# Designing a minibinder for a NYN domain-containing protein

The target is a NYN domain-containing protein from a candidate division WOR-3 bacterium.

Target sequence: MYLIDGYNLLYQFEKDLKKEEINEKRERLISLLKDYCEKRKKKGWIFFDVKSIPLALLPQKIQKSEYLKISYTKDADLAIINLLENTKDITKYTVISSDRKICDYAQRRGFKVLNSQKFKNLLIDFLKGISKIE

Starting binder: NNYSFAERMALARVILRSYTQEKAKALREGDKDEASVLYTIMRDITEYILDDNPEATEAVIKEAEAEVARLLQ

Structure prediction before any mutation:
């Protein structure tokens, strides 16, 4: 299962993400990840900071599909670290982040890590593959 | 623009319903790691909605955890 640092990945696509664009760009990334995870048959769990979402826009149900779970928390890094701490199976998770603290912790524990820029490039190549077929 | 305290309480309770169902499912499947993270998410969302009000947060979380326990019976 991928454990994805949501805004760390989002900022790879959007260097100067403005406040009014956050919700739209986040939803586009989620849609892309749903397609990617489904086509690759690889489950993912993405975490975003809950403070990024106005109360009026908070989802009123847990957000999940067959291959992707989307969660809002106060600290996405801490949520990911807690998942890694709570398992001895280093094959259970692959961490998607460029945050040094998360990546260093995950690597010391023996988990697979993909930095967010490498994962962004995989997502871009996926989109290019779809565009060529159509 | 501004939510009343009663509206914030109602919103938190509505949002947590699907989280209690998912946590109960995780516990039935023996996924203690997911259940632990779901608890943290439930708490973080509730604290955000209730503007870090500790008494209101504890009340909502106590109700949610009682519902998880009920679903496991």
């Amino acid at each position: 299962m991928y454990l994805i640092d949501g805004y760390n990945l989002l900022y790879q696509f959007e260097k100067d993400l403005k406040k009014e664009e956050i919700n739209e760009k986040r939803e586009r990334l989620i849609s892309l990840l749903k397609d990617y995870c489904e086509k690759r048959k690889k489950k993912g769990w993405i975490f975003f900071d809950v403070k990024s979402i106005p109360l009026a826009l908070l989802p009123q149900k847990i957000q999940k599909s067959e291959y992707l779970k989307i969660s809002y928390t106060k600290d996405a890094d801490l949520a990911i670290i807690n998942l890694l701490e709570n398992t001895k199976d280093i094959t259970k998770y692959t961490v998607i982040s460029s945050d040094r603290k998360i990546c260093d912790y995950a690597q010391r524990r023996g988990f697979k890590v993909l930095n967010s820029q490498k994962f962004k490039n995989l997502l871009i190549d996926f989109l290019k593959g779809i565009s060529k077929i159509e | 623009n501004n939510y009343s305290f009663a509206e914030r309480m109602a919103l938190a309770r509505v949002i947590l319903r699907s989280y209690t169902q998912e946590k109960a499912k995780a516990l039935r499947e023996g996924d203690k790691d997911e259940a632990s993270v779901l608890y943290t998410i439930m708490r973080d969302i509730t604290e955000y909605i209730l503007d870090d009000n500790p008494e209101a947060t504890e009340a909502v979380i106590k109700e949610a955890e009682a519902e998880v326990a009920r679903l496991l019976q």

All structures and binding changes described here are computed predictions, not laboratory measurements.

## Helix 3 and the face of helix 1

Problem 1. The starting binder is the first reference, the design each round edits and is compared with. L71K puts lysine in place of a helix 3 leucine that has no stable contact with the target. Does it matter?

Solution. Predicted affinity falls, and the edit is dropped. The lysine makes no stable contact either. Packing changes elsewhere, with binder Y48 losing target L58, for example, but the contacts do not explain how this edit acts.

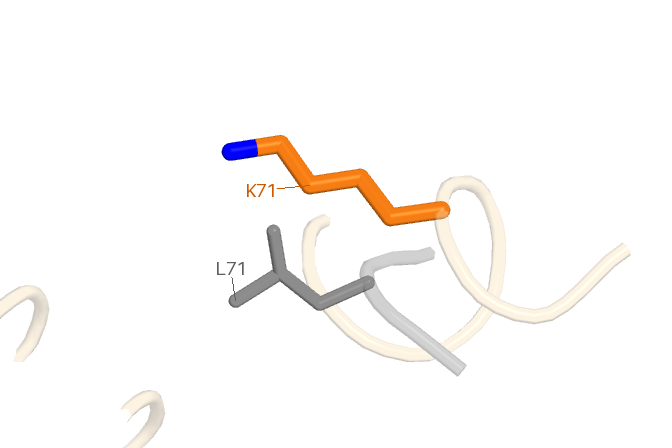
L71K, with no target residue near enough to draw; close-ups show old side chains in gray, new ones in orange and target residues in blue. In every panel, a dashed line is a polar contact in that particular model; the description keeps to bonds found in a majority of the models.

Problem 2. Binder S18, on helix 1, lies against target K61 and I62 and hydrogen-bonds to the I62 backbone. What does S18E do?

Solution. It scores far below the reference. The glutamate touches both residues but loses the hydrogen bond and forms no salt bridge, while binder E22 slips off target I62. An unpaired charge may be costly in this setting.

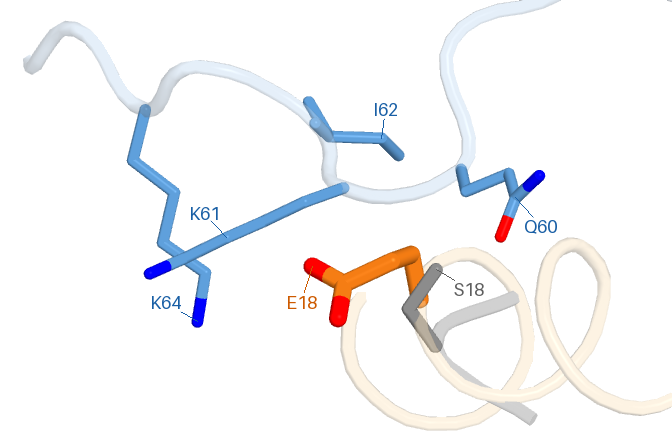
S18E beside target Q60, K61, I62 and K64.

Problem 3. Also on helix 1, V14 touches target Q60, while E22 rests on target I62 and forms a salt bridge with K64. How does V14T/E22R fare?

Solution. Computed binding goes down sharply, and the binder can no longer be placed with confidence. Repulsion between the arginine and target K64 is plausible, although the threonine may contribute.

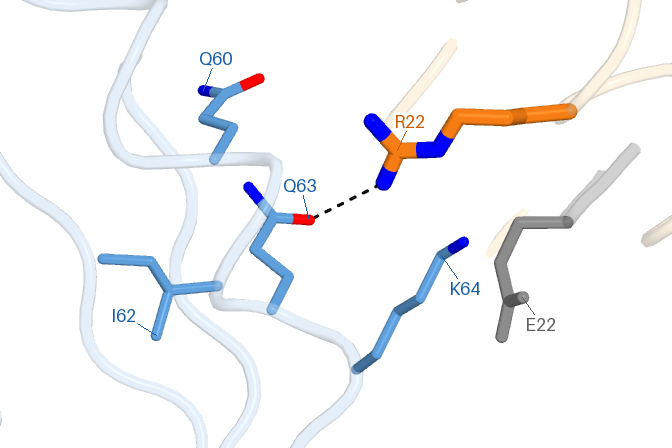
E22R near target Q60, I62, Q63 and K64.

Problem 4. E22Y/E47Y replaces two binder glutamates: E22, paired with target K64, and E47 on helix 2, paired with target K74. What happens with tyrosines there?

Solution. The modelled interface deteriorates greatly. Binder Y22 still touches target I62 and hydrogen-bonds to K64, but Y47 finds no lasting partner. Binder D52 also loses its salt bridge to target K74. Depriving that lysine of two acidic partners may be the main cost, though neither edit is tested alone.

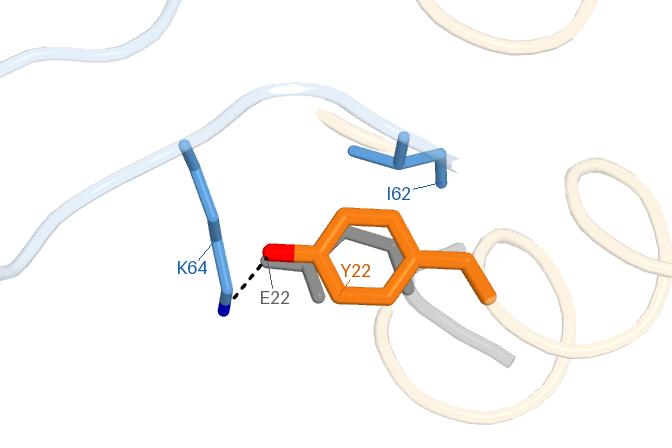
E22Y with target I62 and K64.

Problem 5. E22W/L38M changes the same partner of target K64, along with a helix 2 leucine that only grazes target I62. Which way does the prediction move?

Solution. It stays about level, and the reference is retained. Binder W22 lies against target W45, I62 and K69, and M38 also reaches target W45. The added nonpolar packing may offset the lost salt bridge.

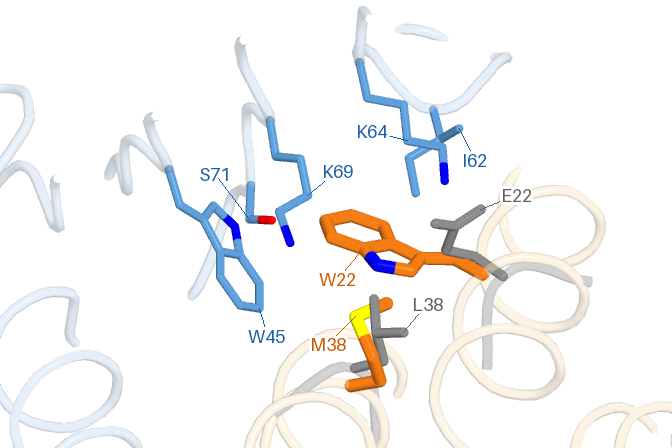
E22W/L38M among target W45, I62, K64, K69 and S71.

Problem 6. Binder A64, on helix 3, has no persistent target contact. What follows from A64F?

Solution. The edit is expected to reduce affinity. The phenylalanine gains no target partner, and binder S18 loses its packing against target I62. The large ring might disturb the binder's own helices, but the contacts leave the cause open.

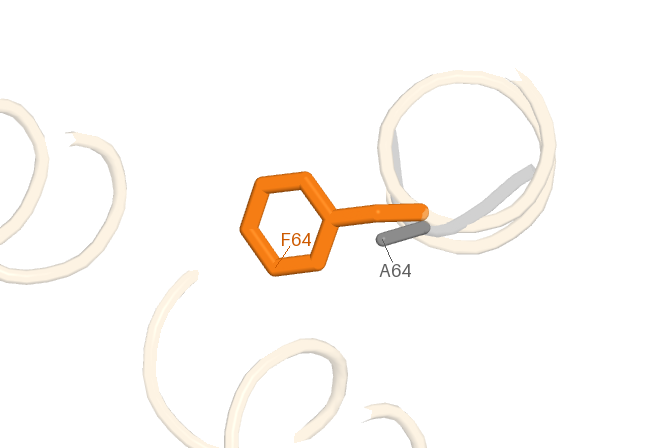
A64F, with no target residue close enough to show.

## The polar contacts of helices 1 and 2

Problem 7. On helix 2, D44 touches target T73 and K74 and hydrogen-bonds to the K74 backbone. How does D44Q compare?

Solution. It scores below the reference. The glutamine hydrogen-bonds to target T73 and the backbones of K74 and D75, while binder E47 stops packing against K74. A negative charge beside this lysine may be worth more than extra hydrogen bonds.

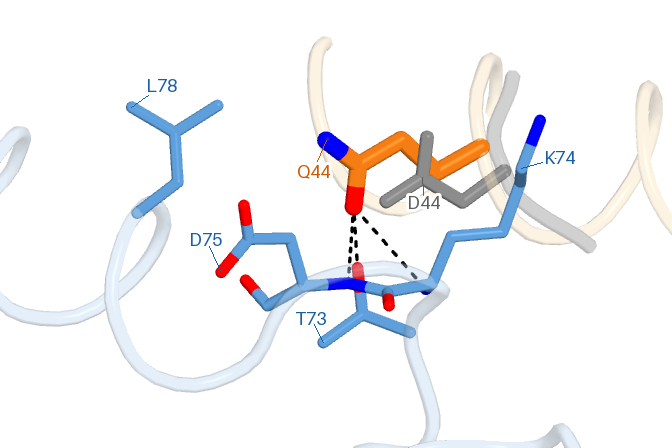
D44Q beside target T73, K74, D75 and L78.

Problem 8. On helix 1, I15 sits against target L58 and Q60, and S18 against target K61 and I62. What is the effect of I15Q/S18E?

Solution. Computed binding goes down. Binder Q15 trades its packing for a hydrogen bond to the target P59 backbone. E18 forms a salt bridge with target K64, while binder E22 loses its packing on I62 and K64. The new polar links may not repay the lost packing.

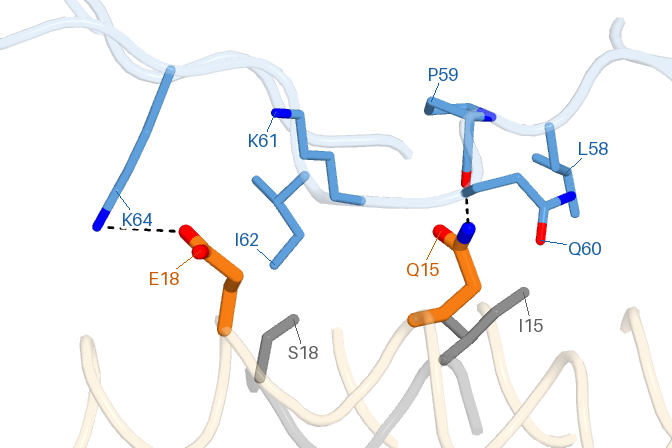
I15Q/S18E along target L58 to I62 and K64.

## Helix 2, from target W45 to the loop around L55

Problem 9. Binder E34, early in helix 2, leans on target W45 and forms a salt bridge with K69. What does E34K bring?

Solution. Predicted affinity falls steeply, and no reliable binding arrangement emerges. The likely reason is that the edit turns attraction to target K69 into repulsion.

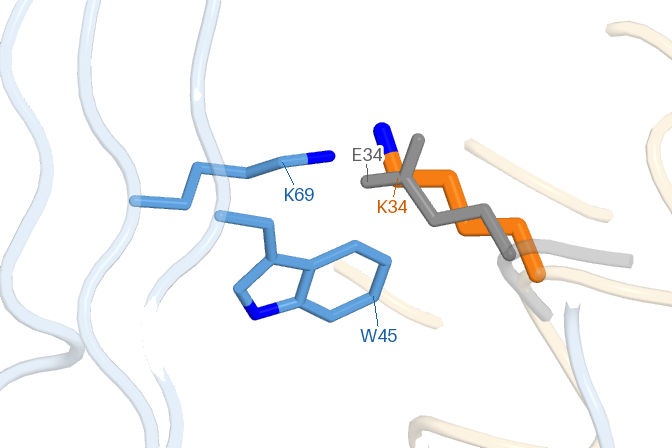
E34K with target W45 and K69.

Problem 10. D33Q/Y48W alters both ends of helix 2. Binder D33 touches target N86 and pairs with K92. Binder Y48 nestles among target V50, K51, L55 and L58 and hydrogen-bonds to the I53 backbone. What is the net result?

Solution. Computed binding is essentially unchanged, and neither edit is kept. Q33 swaps the salt bridge for hydrogen bonds to target T87 and the N86 backbone. W48 retains target V50, K51 and the I53 bond, but not L55 or L58. Both may be adequate substitutes, or their effects may cancel.

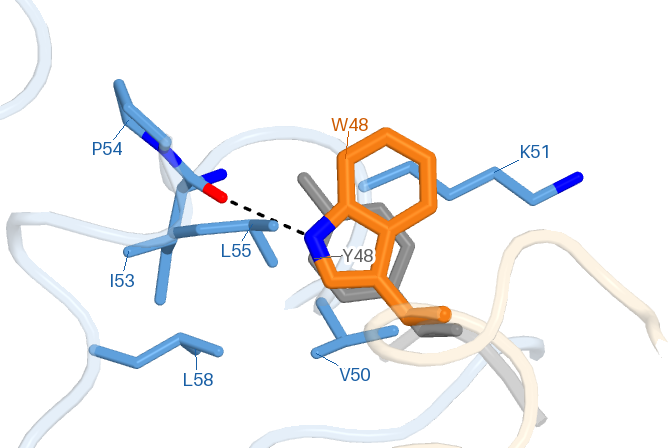
Y48W among target V50, K51, I53, L55 and L58.

Problem 11. E34Y puts tyrosine in place of the binder glutamate that meets target W45 and K69. How does the prediction respond?

Solution. The modelled interface improves, and this design becomes the reference. Y34 gives up the salt bridge but touches both residues, and binder Y48 adds packing against target I53. An aromatic ring probably suits the tryptophan and the lysine's hydrocarbon stem, without the repulsion suspected for E34K.

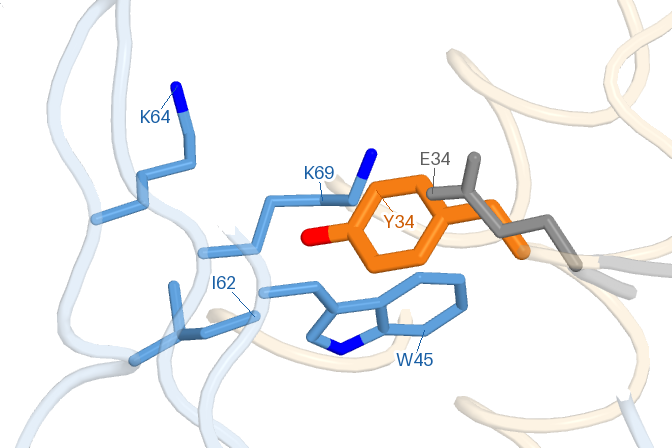
E34Y beside target W45, I62, K64 and K69.

Problem 12. The reference now carries Y34. S18A/I49L changes the serine bonded to the target I62 backbone and a helix 2 isoleucine touching target L55 and L58. What happens?

Solution. The variant scores about the same and is not adopted. A18 still touches target I62, and L49 keeps both target leucines. The serine's hydrogen bond appears dispensable here, so its loss alone is unlikely to explain round 2.

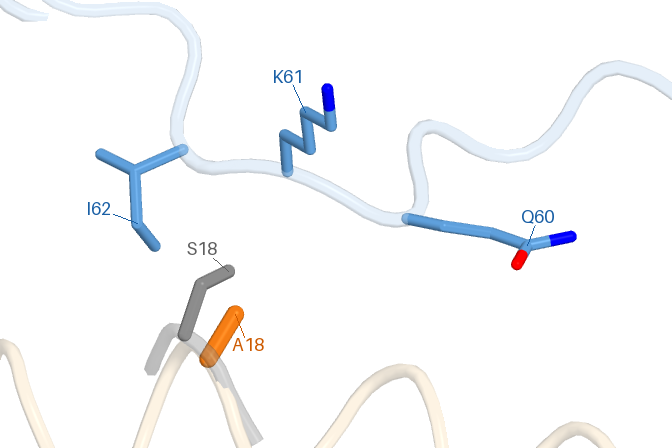
S18A near target Q60, K61 and I62.

Problem 13. Binder E47 pairs with target K74, and Y48 fits along the target stretch from V50 to L58. How does E47P/Y48W perform?

Solution. Predicted affinity falls. P47 has no stable target contact, binder D52 loses its bridge to target K74, and W48 keeps most of the packing but lacks the bond to target I53. Since Y48W is tolerated in round 10, suspicion falls on proline, which removes a charge and can distort a helix.

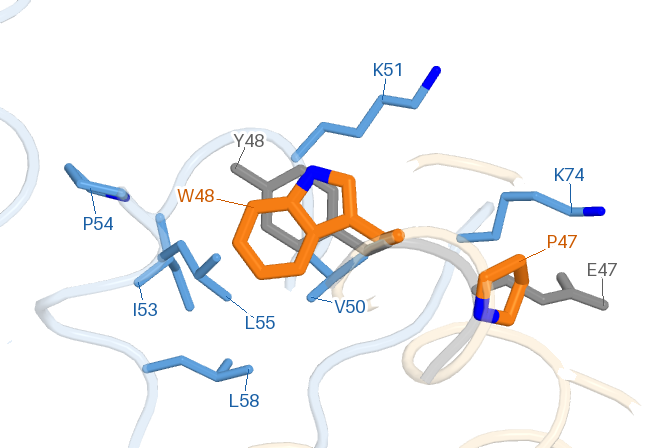
E47P/Y48W with target V50, K51, I53, L55, L58 and K74.

Problem 14. On helix 2, V37 sits in a hydrophobic patch formed by target W45, F47 and L83. What does V37Y do there?

Solution. It is expected to reduce affinity greatly. The tyrosine keeps target W45 and L83 and hydrogen-bonds to the A79 backbone, but loses F47. The ring is probably too large for the space that valine fills.

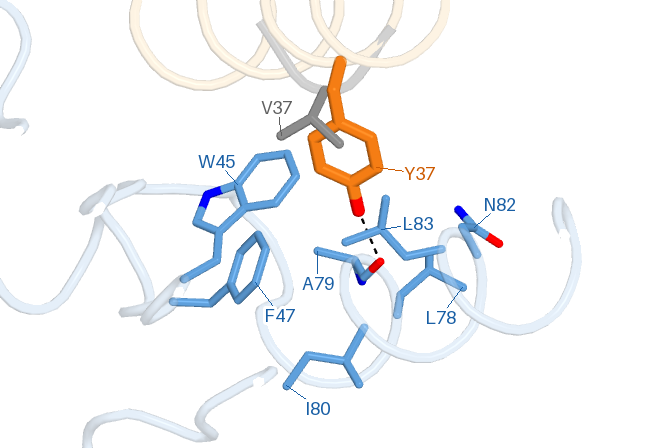
V37Y among target W45, F47, A79 and L83.

Problem 15. In the current reference, binder D33 touches target L83 and pairs with K92, while Y48 lies against the target loop around I53. What comes of D33F/Y48E?

Solution. The design scores far below the reference. The binder shifts on the target: F33 now meets target L58, P59 and Q60, while E48 reaches target W45, K69, L83 and Y93. Exchanging the acidic and aromatic ends of helix 2 probably spoils its match to the original site.

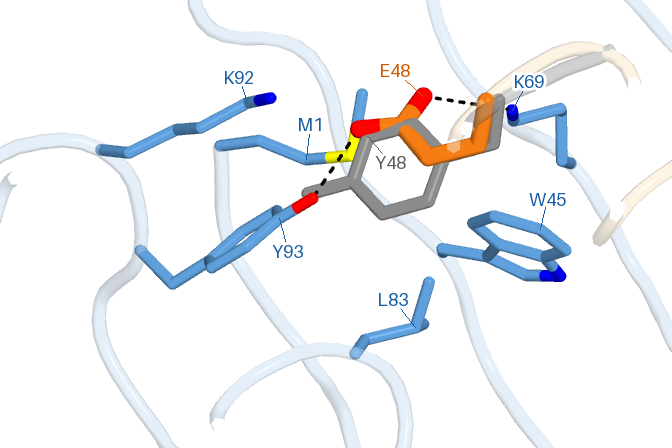
Y48E near target W45, K69, L83 and Y93, with the old binder laid onto the new pose.

## The middle of helix 2 and the target loop at K61

Problem 16. Binder D31 lies in a loop with no regular target partner, and D44 contacts target T73 and K74. What is the outcome of D31S/D44R?

Solution. The modelled interface deteriorates severely, leaving the binder's position uncertain. Arginine beside target K74 is the likelier cause, in keeping with round 7, although D31S cannot be excluded.

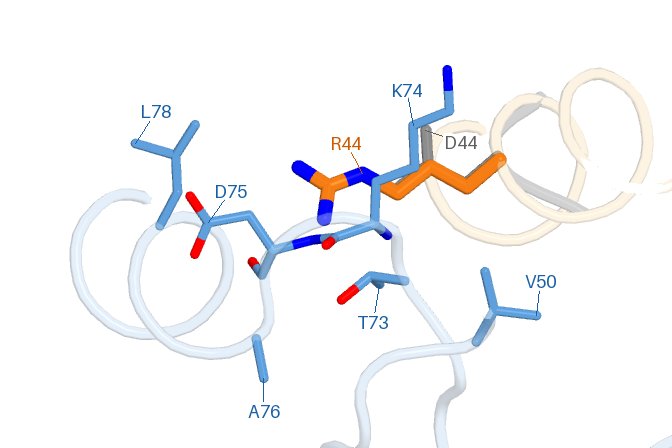
D44R near target T73, K74 and D75, with the variant laid onto the earlier design's pose.

Problem 17. Binder S18 contacts target K61 and I62, and I41, midway along helix 2, rests on target S71. How does S18E/I41S fare?

Solution. Predicted affinity rises sharply, and both edits join Y34 in the reference. E18 forms a salt bridge with target K61, and S41 hydrogen-bonds to the target Y72 backbone. Binder D31 gains a bridge to target K69, and D33 gains contacts with target W45 and Y93, although some packing is lost elsewhere.

The small, polar serine may let helix 2 settle against the target strand and bring these partners into line. S18E alone scores far below the starting design, so context seems to matter, but I41S is never tested separately and cannot take sole credit.

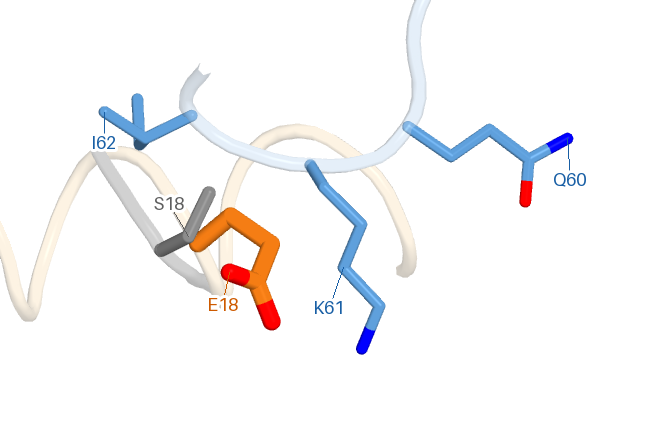
S18E beside target Q60, K61 and I62.

Problem 18. E18D shortens the binder side chain that now pairs with target K61. Does the length matter?

Solution. Computed binding holds about steady, so E18 stays. The aspartate lacks the salt bridge but touches target K61 and I62 and hydrogen-bonds to the I62 backbone, while binder I49 regains target L55. The two sets of contacts seem to be of similar value.

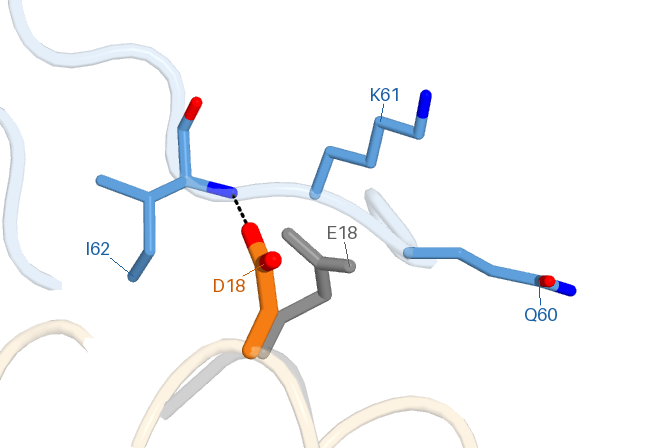
E18D beside target Q60, K61 and I62.

## The whole interface

The best design carries S18E/E34Y/I41S. It scores far above the starting binder, and its interface is predicted with confidence.

Final binder: NNYSFAERMALARVILREYTQEKAKALREGDKDYASVLYTSMRDITEYILDDNPEATEAVIKEAEAEVARLLQ

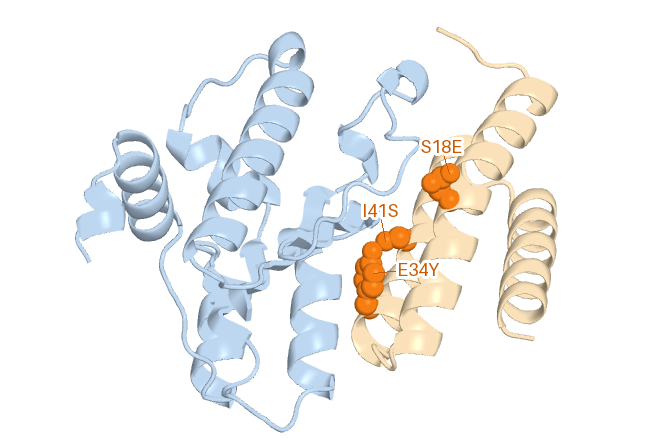
The final complex, with the target in pale blue, the binder in pale orange and side chains that differ from the start as orange spheres.

The predictions favor a binder whose helix 2 spans two hydrophobic patches. At one end, aromatic Y34 covers target W45 and K69, and compact V37 fits against target W45 and F47. At the other, an aromatic residue at binder position 48 meets the target stretch from V50 to L58. Between them, a small serine at 41 bonds to the target backbone and is favored together with an acid at 18, either glutamate or aspartate. Helix 1 adds packing through I15 and Y19, against target L58, Q60 and I62.

Around these contacts, the predictions favor acids facing the target's lysines: binder D44 and E47 by K74, E22 by K64, D31 by K69 and D33 by K92. Some salt bridges can be traded for packing or hydrogen bonds, but every variant that removes an acid near target K74 scores lower.

The predictions disfavor a positive charge at binder position 34 and a bulky ring at 37. Paired edits also argue, less directly, against arginine at 22 or 44, glutamine at 15, proline at 47 and exchanging the chemistry of 33 and 48. Even helix 3 calls for care, since both edits there lower computed binding without stably touching the target.